# Editing an antibody against the archaeal protein BTN85_0155

The target was the UPF0147 protein BTN85_0155: MSDDEKIEECTNILDKIINDNSIPKNIRRAAKNAKNELLSGEGDLTVRATNAISELNEVNDDPNIPIHARTEIWNAISILEGLTVED

The starting binder was an antibody Fv: VH: QVQLVQSGAEVRKPGASVTVSCKTSGYTSSFTVDVWVRQAPGQGLEWMGVISINNSYTYFAQKFKGRVTLTRDTSTSTVFMELSSLRSDDTAIYYCARMTVVSSSESSGKIENFWGQGTLVTVSS VL: DIVMTQSPLSLPVTPGEAASISCRSSQSLLFLNGNSLLDWYLQKPGQSPQLLIYLGSNRFTGVPHRFSGSGSGTEFTLKISRVEAEDVGVYYCMQTMKTMTFGQGTKVEIK

A model of the two together, with the target as the first chain:
């Protein structure tokens, strides 16, 4: 997968979380912040992906996340980890 | 087809630790996780925790937090569940399961639900 | 935590008879999209659990049509229209809205 395809897949996953009102507001905000970091256009992609991971990790152990949403967060982080590796 | 094969029965004394392995084979979908569940003699099913297929993120039931560890060895396709500070009421059959967890049947291309055969762990003095 | 309460805990049946198992959750399992995050499992004697119904009413692959799930929110029912000898075992409801929590189980046996 290209970097552009990874970014698209990751933002699709994050949008599912952002738009899911059954997910607690702090979790949805973290997903929005991660998306904004990834798409900011400021700085190197590796740095933006690292910052996005940091946003998601701040909420990753929240007990109120539904299991299916945990899977979505974990998948998004996995894609972002692939973007932190530069040649 | 996914198969989950667990390690054999274990006997331990209180205070010890035990590790149960779960070797998986076969292809799996993107919304699938590995789940650990135990069942004490004559009792119901009790969830212990979950580990991500794609990386090593885990989440545990509060009752087991601090005593249970889940790890994955990707080179052998094996998940390890370690339970420490064993007590006699930890005597149970321990199951691993690979299952798809979704909120919609349409978003899941295929629902997977596979269970290991179970591993009896006996804790006695 | 979400508490799952099943009723009855023991259900003796005659082959060919219908059976009905109730499951109640302490919190709503209704997701925004209208699905309830509630699954049903059967554990036959000496076997690992097996999935029967997911998301309230969807039959898992290979599950006979005599099994049906219904209900929404906090109250759910599993029905077996004509119980067969192979249906003997313990039935569990399970929620995935927060963590994973099983009901106590309902033992179905031939009387």
């Amino acid at each position: 997968m290209s970097d552009d395809e990874k970014i698209e897949e990751c933002t699709n996953i994050l949008d599912k979380i952002i738009n899911d009102n059954s997910i607690p507001k702090n979790i949805r905000r973290a997903a929005k912040n991660a998306k904004n970091e990834l798409l900011s256009g400021e700085g190197d992609l590796t740095v933006r992906a690292t910052n996005a991971i940091s946003e998601l990790n701040e909420v990753n152990d929240d007990p109120n996340i539904p299991i299916h949403a945990r899977t979505e967060i974990w998948n998004a982080i996995s894609i972002l980890e692939g973007l932190t590796v530069e040649d | 087809q996914v198969q989950l094969v667990q390690s054999g029965a274990e006997v331990r004394k209180p205070g010890a630790s035990v590790t149960v392995s779960c070797k998986t084979s076969g292809y799996t979908s993107s919304f699938t996780v590995d789940v650990w569940v135990r069942q004490a003699p004559g009792q119901g099913l009790e969830w212990m925790g979950v580990i991500s297929i794609n990386n090593s993120y885990t989440y545990f039931a509060q009752k087991f937090k601090g005593r249970v560890t889940l790890t994955r060895d990707t080179s052998t396709s094996t998940v390890f569940m370690e339970l420490s500070s064993l007590r006699s009421d930890d005597t149970a059959i321990y199951y691993c399961a690979r299952m798809t967890v979704v909120s919609s049947s349409e978003s899941s291309g295929k629902i997977e639900n596979f269970w290991g055969q179970g591993t009896l762990v006996t804790v006695s003095s | 935590d979400i508490v799952m309460t099943q009723s009855p805990l023991s259900l003796p049946v005659t082959p060919g008879e219908a059976a009905s198992i109730s499951c109640r959750s302490s919190q709503s399992l209704l997701f925004l999209n209208g699905n309830s995050l509630l699954d049903w499992y059967l554990q036959k004697p000496g076997q690992s659990p097996q999935l029967l119904i997911y998301l309230g009413s969807n039959r898992f692959t290979g599950v006979p049509h005599r099994f049906s799930g219904s209900g929404s929110g906090t109250e759910f029912t599993l029905k077996i229209s004509r119980v067969e000898a192979e249906d003997v075992g313990v039935y569990y409801c399970m929620q995935t809205m927060k963590t994973m929590t099983f009901g106590q189980g309902t033992k179905v046996e031939i009387k």

The site centred on the target helix carrying Ile67, His68 and Trp74, along with the preceding residues and a loop around Asp20. The heavy chain surrounded Trp74, the light chain reached the loop, and both met at Ile67 and His68.

Binder residues are marked heavy or light and numbered sequentially along each chain; unmarked residues are the target's. All structures and outcomes here were computed, not measured.

## Around Trp74 and the Asp20 loop

The first mutant changed heavy Ser52 to Val in CDR-H2 and heavy Val102 to Gly in CDR-H3. The serine had rested against Trp74, while the valine had grazed Hi­s68. Computationally, this binder compared very unfavorably with the start, which was retained. No reliable pose emerged, so contacts could not explain the loss, and neither edit could be singled out.

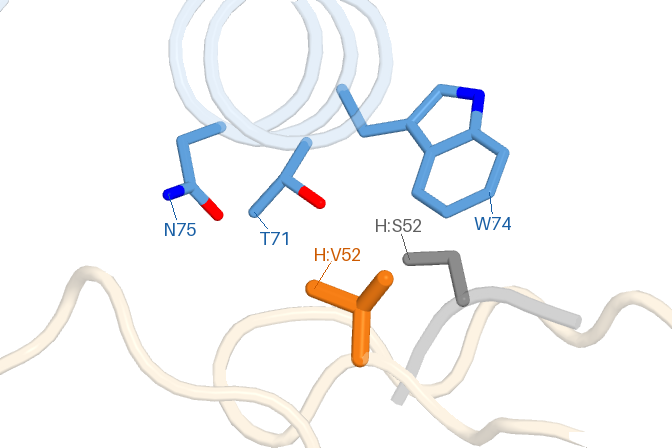
Heavy Ser52 to Val beside Thr71, Trp74 and Asn75, with the old side chain gray, the new one orange and target residues blue. The close-ups each come from a single predicted structure, whose polar contacts are dashed; a bond that most other predictions lack is treated as absent in the text.

Light Leu32 to Ser replaced a CDR-L1 residue that lay against Asn21. The mutant was predicted to outbind the start and became the best design so far. The serine hydrogen-bonded to Asp20 and Ser22, and also met Ser22 through packing and a backbone hydrogen bond. A small hydroxyl probably suited this polar loop better than a hydrocarbon did.

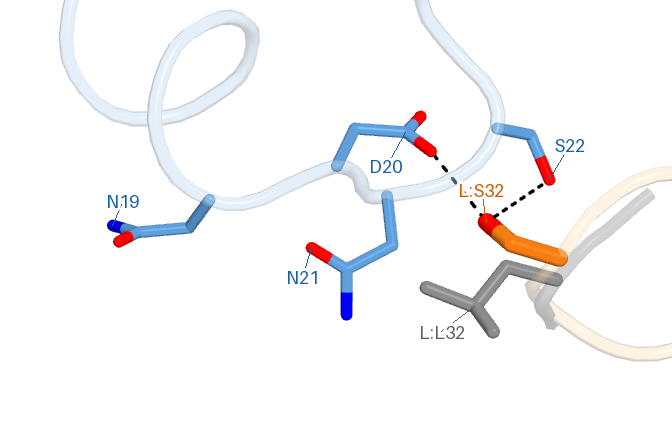
Light Leu32 to Ser beside Asp20, Asn21 and Ser22.

Heavy Tyr57 to Phe was evaluated next. This CDR-H2 tyrosine had hydrogen-bonded to the target's Asn57 and packed against it, Asn60, Trp74 and Ile77. Predicted binding weakened, and the edit was dropped. Phenylalanine kept only Trp74 and Ile77, and contacts elsewhere lapsed, including heavy Val33 with Trp74. The ring may have needed its hydroxyl anchor to sit well beside the asparagines.

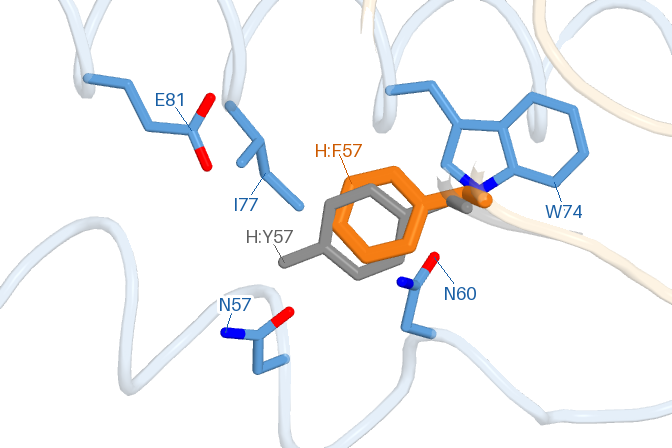
Heavy Tyr57 to Phe among Asn57, Asn60, Trp74 and Ile77.

Heavy Val33 to Ile, in CDR-H1, came with light Phe31 to Ile, in CDR-L1. The valine had touched Thr71 and Trp74, and the phenylalanine Asp20, Ser22 and His68. Computed binding compared favorably with the best design so far, and both edits were carried forward. Heavy Ile33 kept the same partners, light Ile31 kept only Ser22, and light Ser32 lost its packing and backbone bond to Ser22. Fuller packing beside Trp74 or less bulk against the loop might have helped, but the edits were never separated.

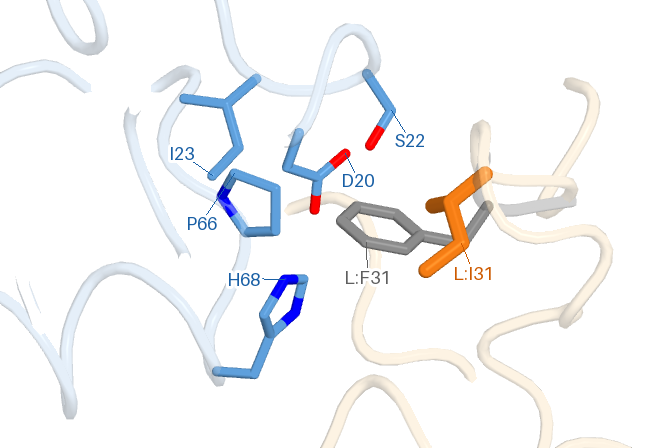
Light Phe31 to Ile near Asp20, Ser22 and His68.

## The heavy loops along the helix

Heavy Ser104 to Tyr enlarged a CDR-H3 residue that had no lasting contact with the target. The mutant was predicted to fall far short of the best design so far and was discarded. Tyrosine reached Lys16, but heavy Phe31 and heavy Ile33 both lost Thr71. Accommodating the ring may have shifted the heavy chain on the helix.

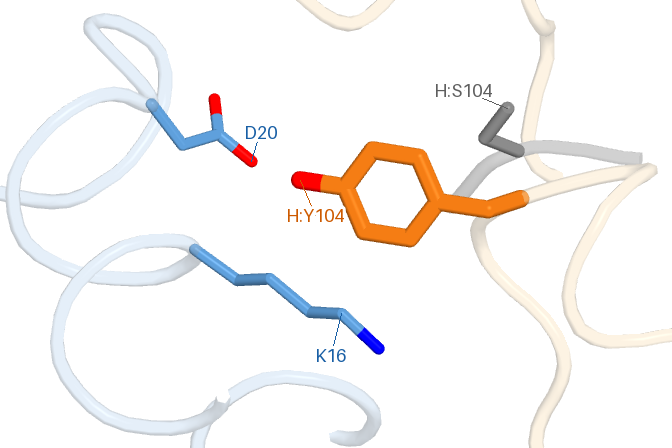
Heavy Ser104 to Tyr near Lys16 and Asp20.

Heavy Asn55 to Thr and heavy Ser103 to Thr were evaluated together. The CDR-H2 asparagine had hydrogen-bonded to the backbone of Trp74, and the CDR-H3 serine had touched His68. Modelled binding was much weaker, so neither edit stayed. Heavy Thr103 still met His68, but heavy Thr55 traded the hydrogen bond for packing against Ser78, and heavy Phe31 lost Thr71. The missing bond was a plausible cause, though not an isolated one.

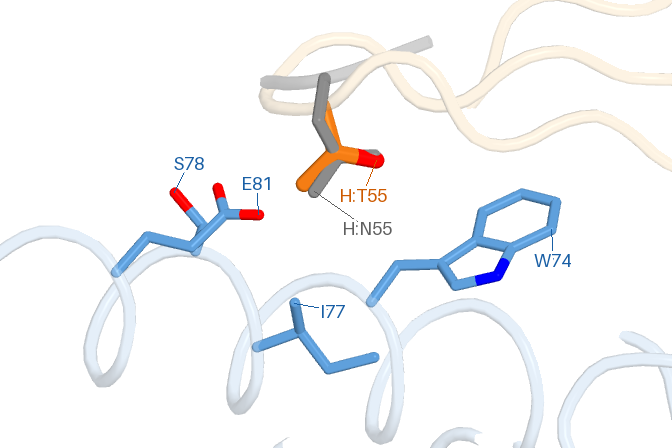
Heavy Asn55 to Thr beside Trp74, Ile77 and Ser78.

Heavy Tyr59 to Thr removed a CDR-H2 ring that lay against Arg70 and Trp74. Computationally, the mutant bound less well than the best design so far, and tyrosine stayed. Threonine kept only Arg70, while heavy Phe31 lost Thr71. The short side chain probably could not span the gap to Trp74.

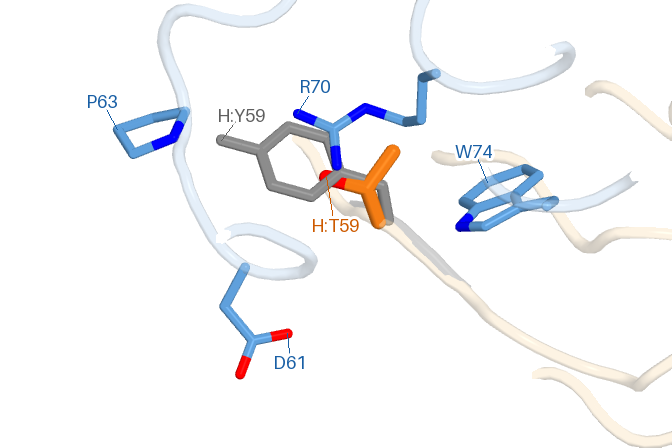
Heavy Tyr59 to Thr near Asp61, Pro63, Arg70 and Trp74.

## Ile67 and the Trp74 backbone

Light Thr99 to Leu altered a CDR-L3 residue that only brushed Ile67. This binder was predicted to underperform and was set aside. Leucine merely skimmed Pro63 and Ile67, while heavy Tyr59 gained Asp61 and heavy Phe31 lost Thr71. The added hydrophobic surface apparently found little to bury itself against.

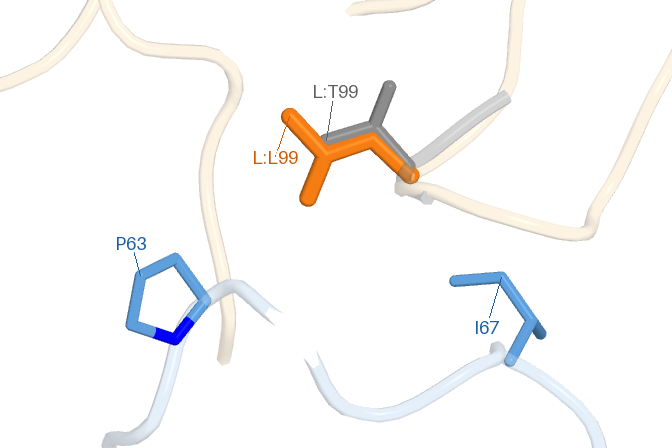
Light Thr99 to Leu near Pro63 and Ile67.

Heavy Asn55 to Arg replaced the amide bonded to the Trp74 backbone. Binding was predicted to be weaker, and asparagine was retained. Arginine formed a salt bridge with Glu81, but the backbone bond disappeared, as did hydrogen bonds from heavy Asn54 to Asn75 and heavy Tyr57 to Asn57. One charge pair seemingly could not repay the disruption of this polar network.

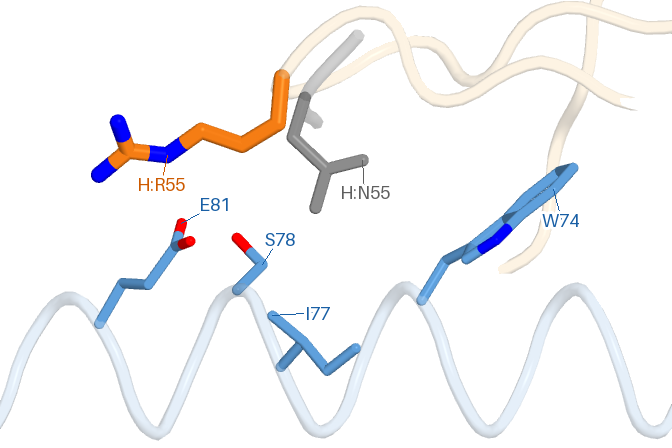
Heavy Asn55 to Arg beside Trp74, Ser78 and Glu81.

Light Thr96 to Ile changed a CDR-L3 residue that packed against Ile67 and shared a backbone-to-backbone hydrogen bond with it. The computed comparison was unfavorable, and the edit was dropped. Isoleucine lost the bond and scarcely reached Ile67. Its bulk may have held the chains apart, which is one way a side-chain edit can break a backbone interaction.

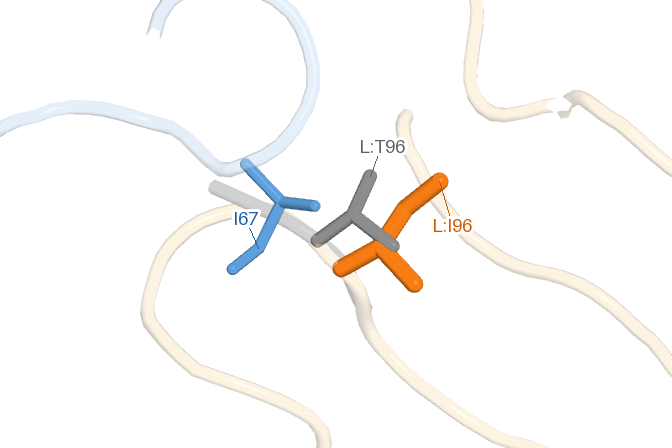
Light Thr96 to Ile beside Ile67.

## CDR-H3 near Lys16 and His68

Heavy Ser107 to Trp put a large ring where serine had grazed Lys16. The mutant was predicted to roughly match the best design so far and was not adopted. Tryptophan made no persistent contact, suggesting that it lay outside the interface.

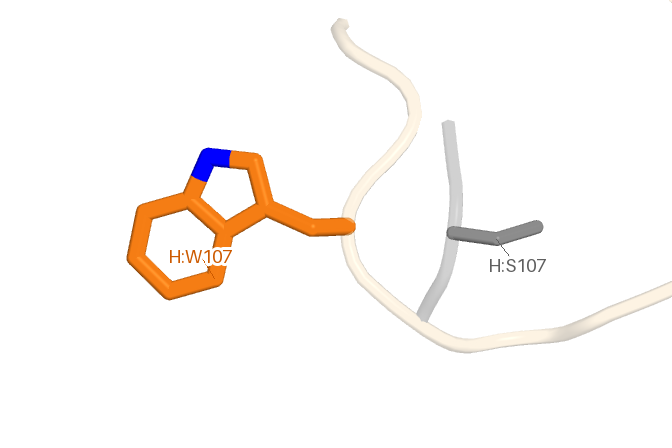
Heavy Ser107 to Trp, with the old binder overlaid on the new pose and no target residue close enough to draw.

Heavy Ser103 to Asn was evaluated at a position resting against His68. Predicted binding was about as strong as before, and serine stayed. Asparagine kept the same contact, so either small polar residue seemed adequate.

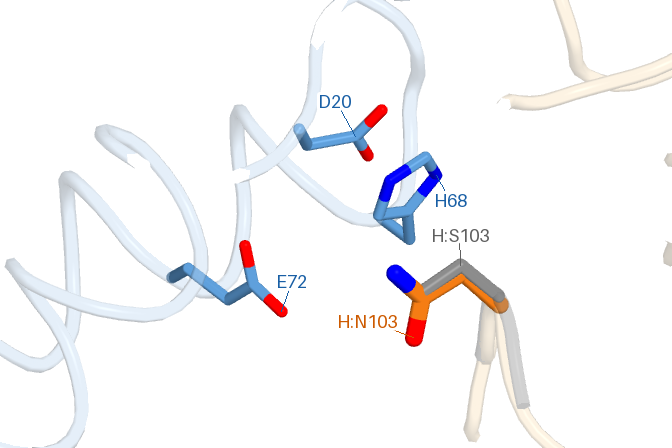
Heavy Ser103 to Asn near Asp20, His68 and Glu72.

## The Trp74–Ile77 patch and the interface rim

Heavy Tyr57 to Leu removed the ring that touched Asn60, Trp74 and Ile77, along with its hydrogen bond to Asn57. Computationally, this mutant bound more favorably and became the best design so far. Leucine kept Trp74 and Ile77; heavy Tyr59 gained Asp61 and light Lys98 gained Asn64, although heavy Phe31 lost Thr71. A compact aliphatic group may have fitted this hydrophobic patch without a polar anchor, letting other residues settle closer.

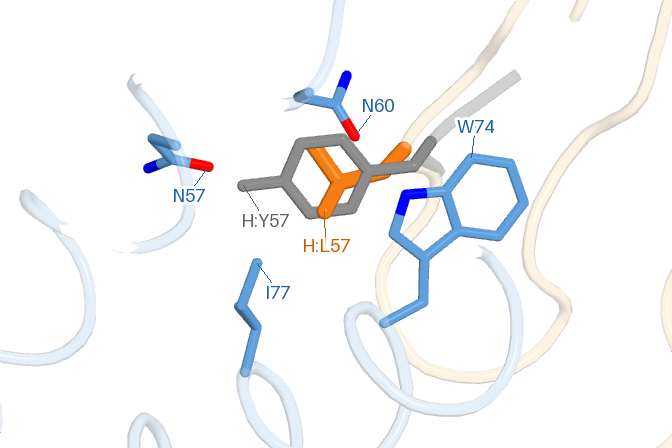
Heavy Tyr57 to Leu among Asn57, Asn60, Trp74 and Ile77.

Heavy Leu57 to Phe then exchanged that leucine, lying against Trp74 and Ile77, for an aromatic residue. The mutant was predicted to underperform by a wide margin, so leucine remained. Phenylalanine touched the same pair and light Met97 gained Pro66, but heavy Tyr59 lost Asp61 and Pro63. A rigid ring without a hydroxyl anchor probably disturbed its neighbor's fit.

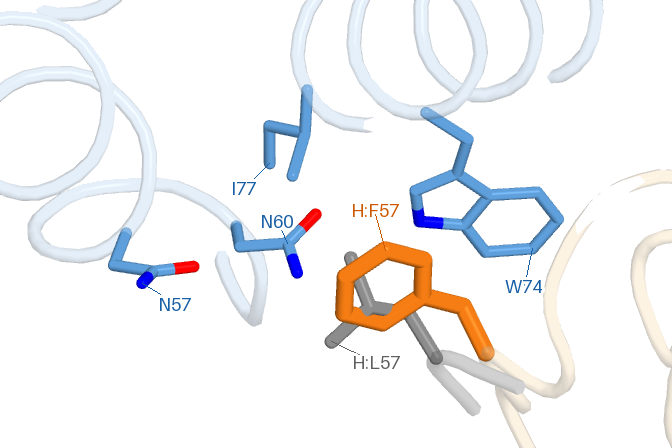
Heavy Leu57 to Phe among Asn57, Asn60, Trp74 and Ile77.

Heavy Asn54 to Glu was evaluated with heavy Ser104 to Tyr. The CDR-H2 asparagine had hydrogen-bonded to Asn75, while the serine had no regular partner. Predicted binding was far weaker, and both edits were dropped. Glutamate only brushed Asn75 and Ser78, and tyrosine lay against Lys16 and His68. Heavy Val101 gained Thr71, but heavy Leu57 lost Ile77 and heavy Tyr59 lost Asp61. Because the tyrosine had already fared poorly alone, the glutamate's share was uncertain.

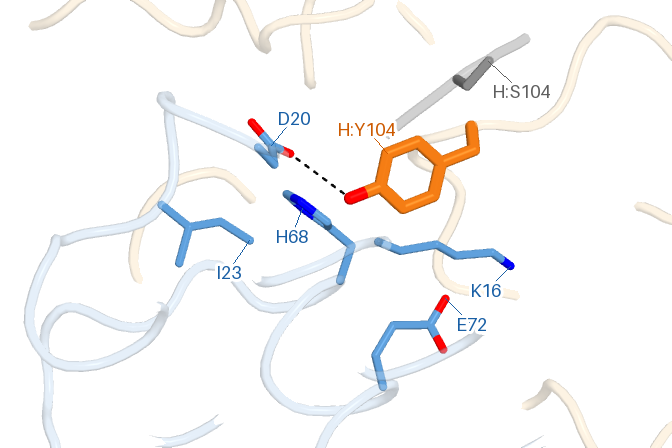
Heavy Ser104 to Tyr near Lys16, His68 and Glu72.

Another mutant paired heavy Ser104 to Tyr with light Met97 to Phe. The serine lacked a steady contact, and the CDR-L3 methionine had skimmed Asn64, Ile65 and Pro66. Computed binding compared very poorly with the best design so far, and neither edit was kept. Phenylalanine met Ser22, while tyrosine touched Lys16 and His68 and hydrogen-bonded to Asp20. These added contacts did not explain the loss, though it matched the other mutants carrying this tyrosine.

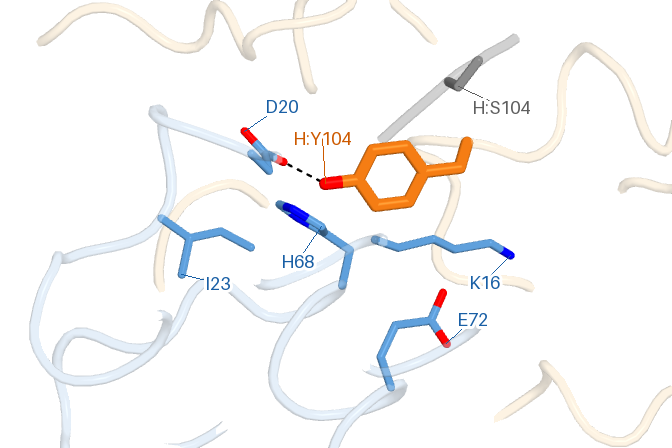
Heavy Ser104 to Tyr near Lys16, Asp20 and His68.

Heavy Leu57 to Phe was combined with light Met97 to Phe, replacing the leucine on Trp74 and Ile77 and the methionine grazing Asn64 through Pro66. This binder was predicted to underperform greatly and was rejected. Heavy Phe57 touched Asn60, Trp74 and Ile77, while light Phe97 brushed Ser22, Pro66 and Ile67. Light Lys98 gained a hydrogen bond to Asn64, but heavy Tyr59 again lost Asp61. The heavy-chain edit alone could have accounted for the result.

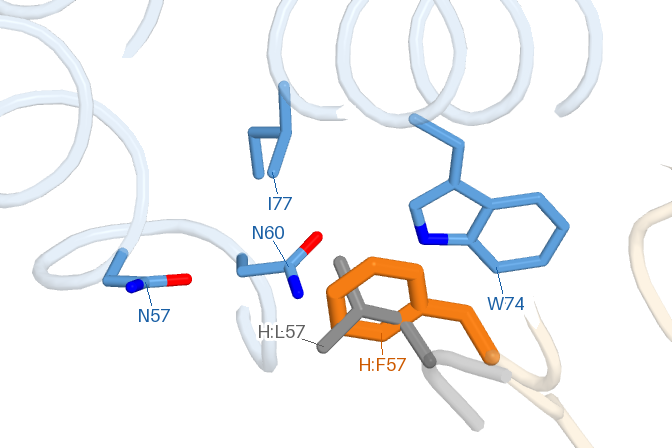
Heavy Leu57 to Phe beside Asn60, Trp74 and Ile77.

## The whole interface

The best design overall carried light Leu32 to Ser, heavy Val33 to Ile, light Phe31 to Ile and heavy Tyr57 to Leu. It was predicted to bind far better than the start, with a confidently modelled interface.

Its sequence was: VH: QVQLVQSGAEVRKPGASVTVSCKTSGYTSSFTIDVWVRQAPGQGLEWMGVISINNSLTYFAQKFKGRVTLTRDTSTSTVFMELSSLRSDDTAIYYCARMTVVSSSESSGKIENFWGQGTLVTVSS VL: DIVMTQSPLSLPVTPGEAASISCRSSQSLLISNGNSLLDWYLQKPGQSPQLLIYLGSNRFTGVPHRFSGSGSGTEFTLKISRVEAEDVGVYYCMQTMKTMTFGQGTKVEIK

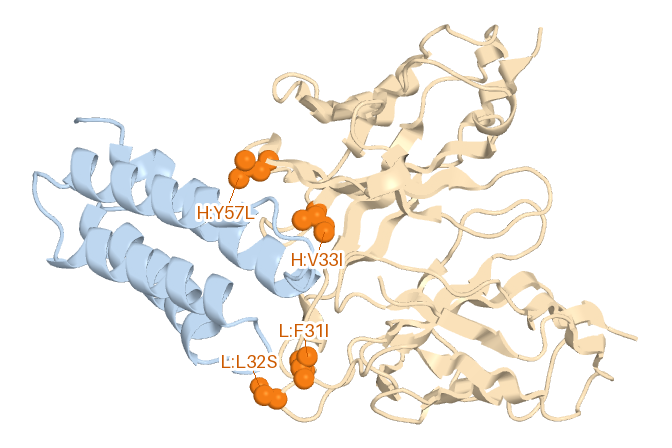
The final complex, with the target pale blue, the binder pale orange and side chains that differ from the start as orange spheres.

The predictions favored a close hydrophobic fit around Trp74: leucine at heavy 57, tyrosine at heavy 59 and isoleucine at heavy 33, alongside heavy Val50 and heavy Ser52. The isoleucine was supported only in combination with light Ile31. Near Ile67 and His68, the favored design retained light Thr96, light Met100, light Leu37 and heavy Val101, with a small polar residue at heavy 103.

Bordering that packing, the predictions favored short hydrogen-bonding side chains: light Ser32 for Asp20, heavy Asn55 for the Trp74 backbone and, less certainly, heavy Asn54 for Asn75. They disfavored phenylalanine at heavy 57, tyrosine at heavy 104, arginine at heavy 55, threonine at heavy 59 and the larger hydrophobic residues tried at light 96 and 99. Reaching new residues at the rim generally brought less predicted benefit than refining the fit at positions already in contact.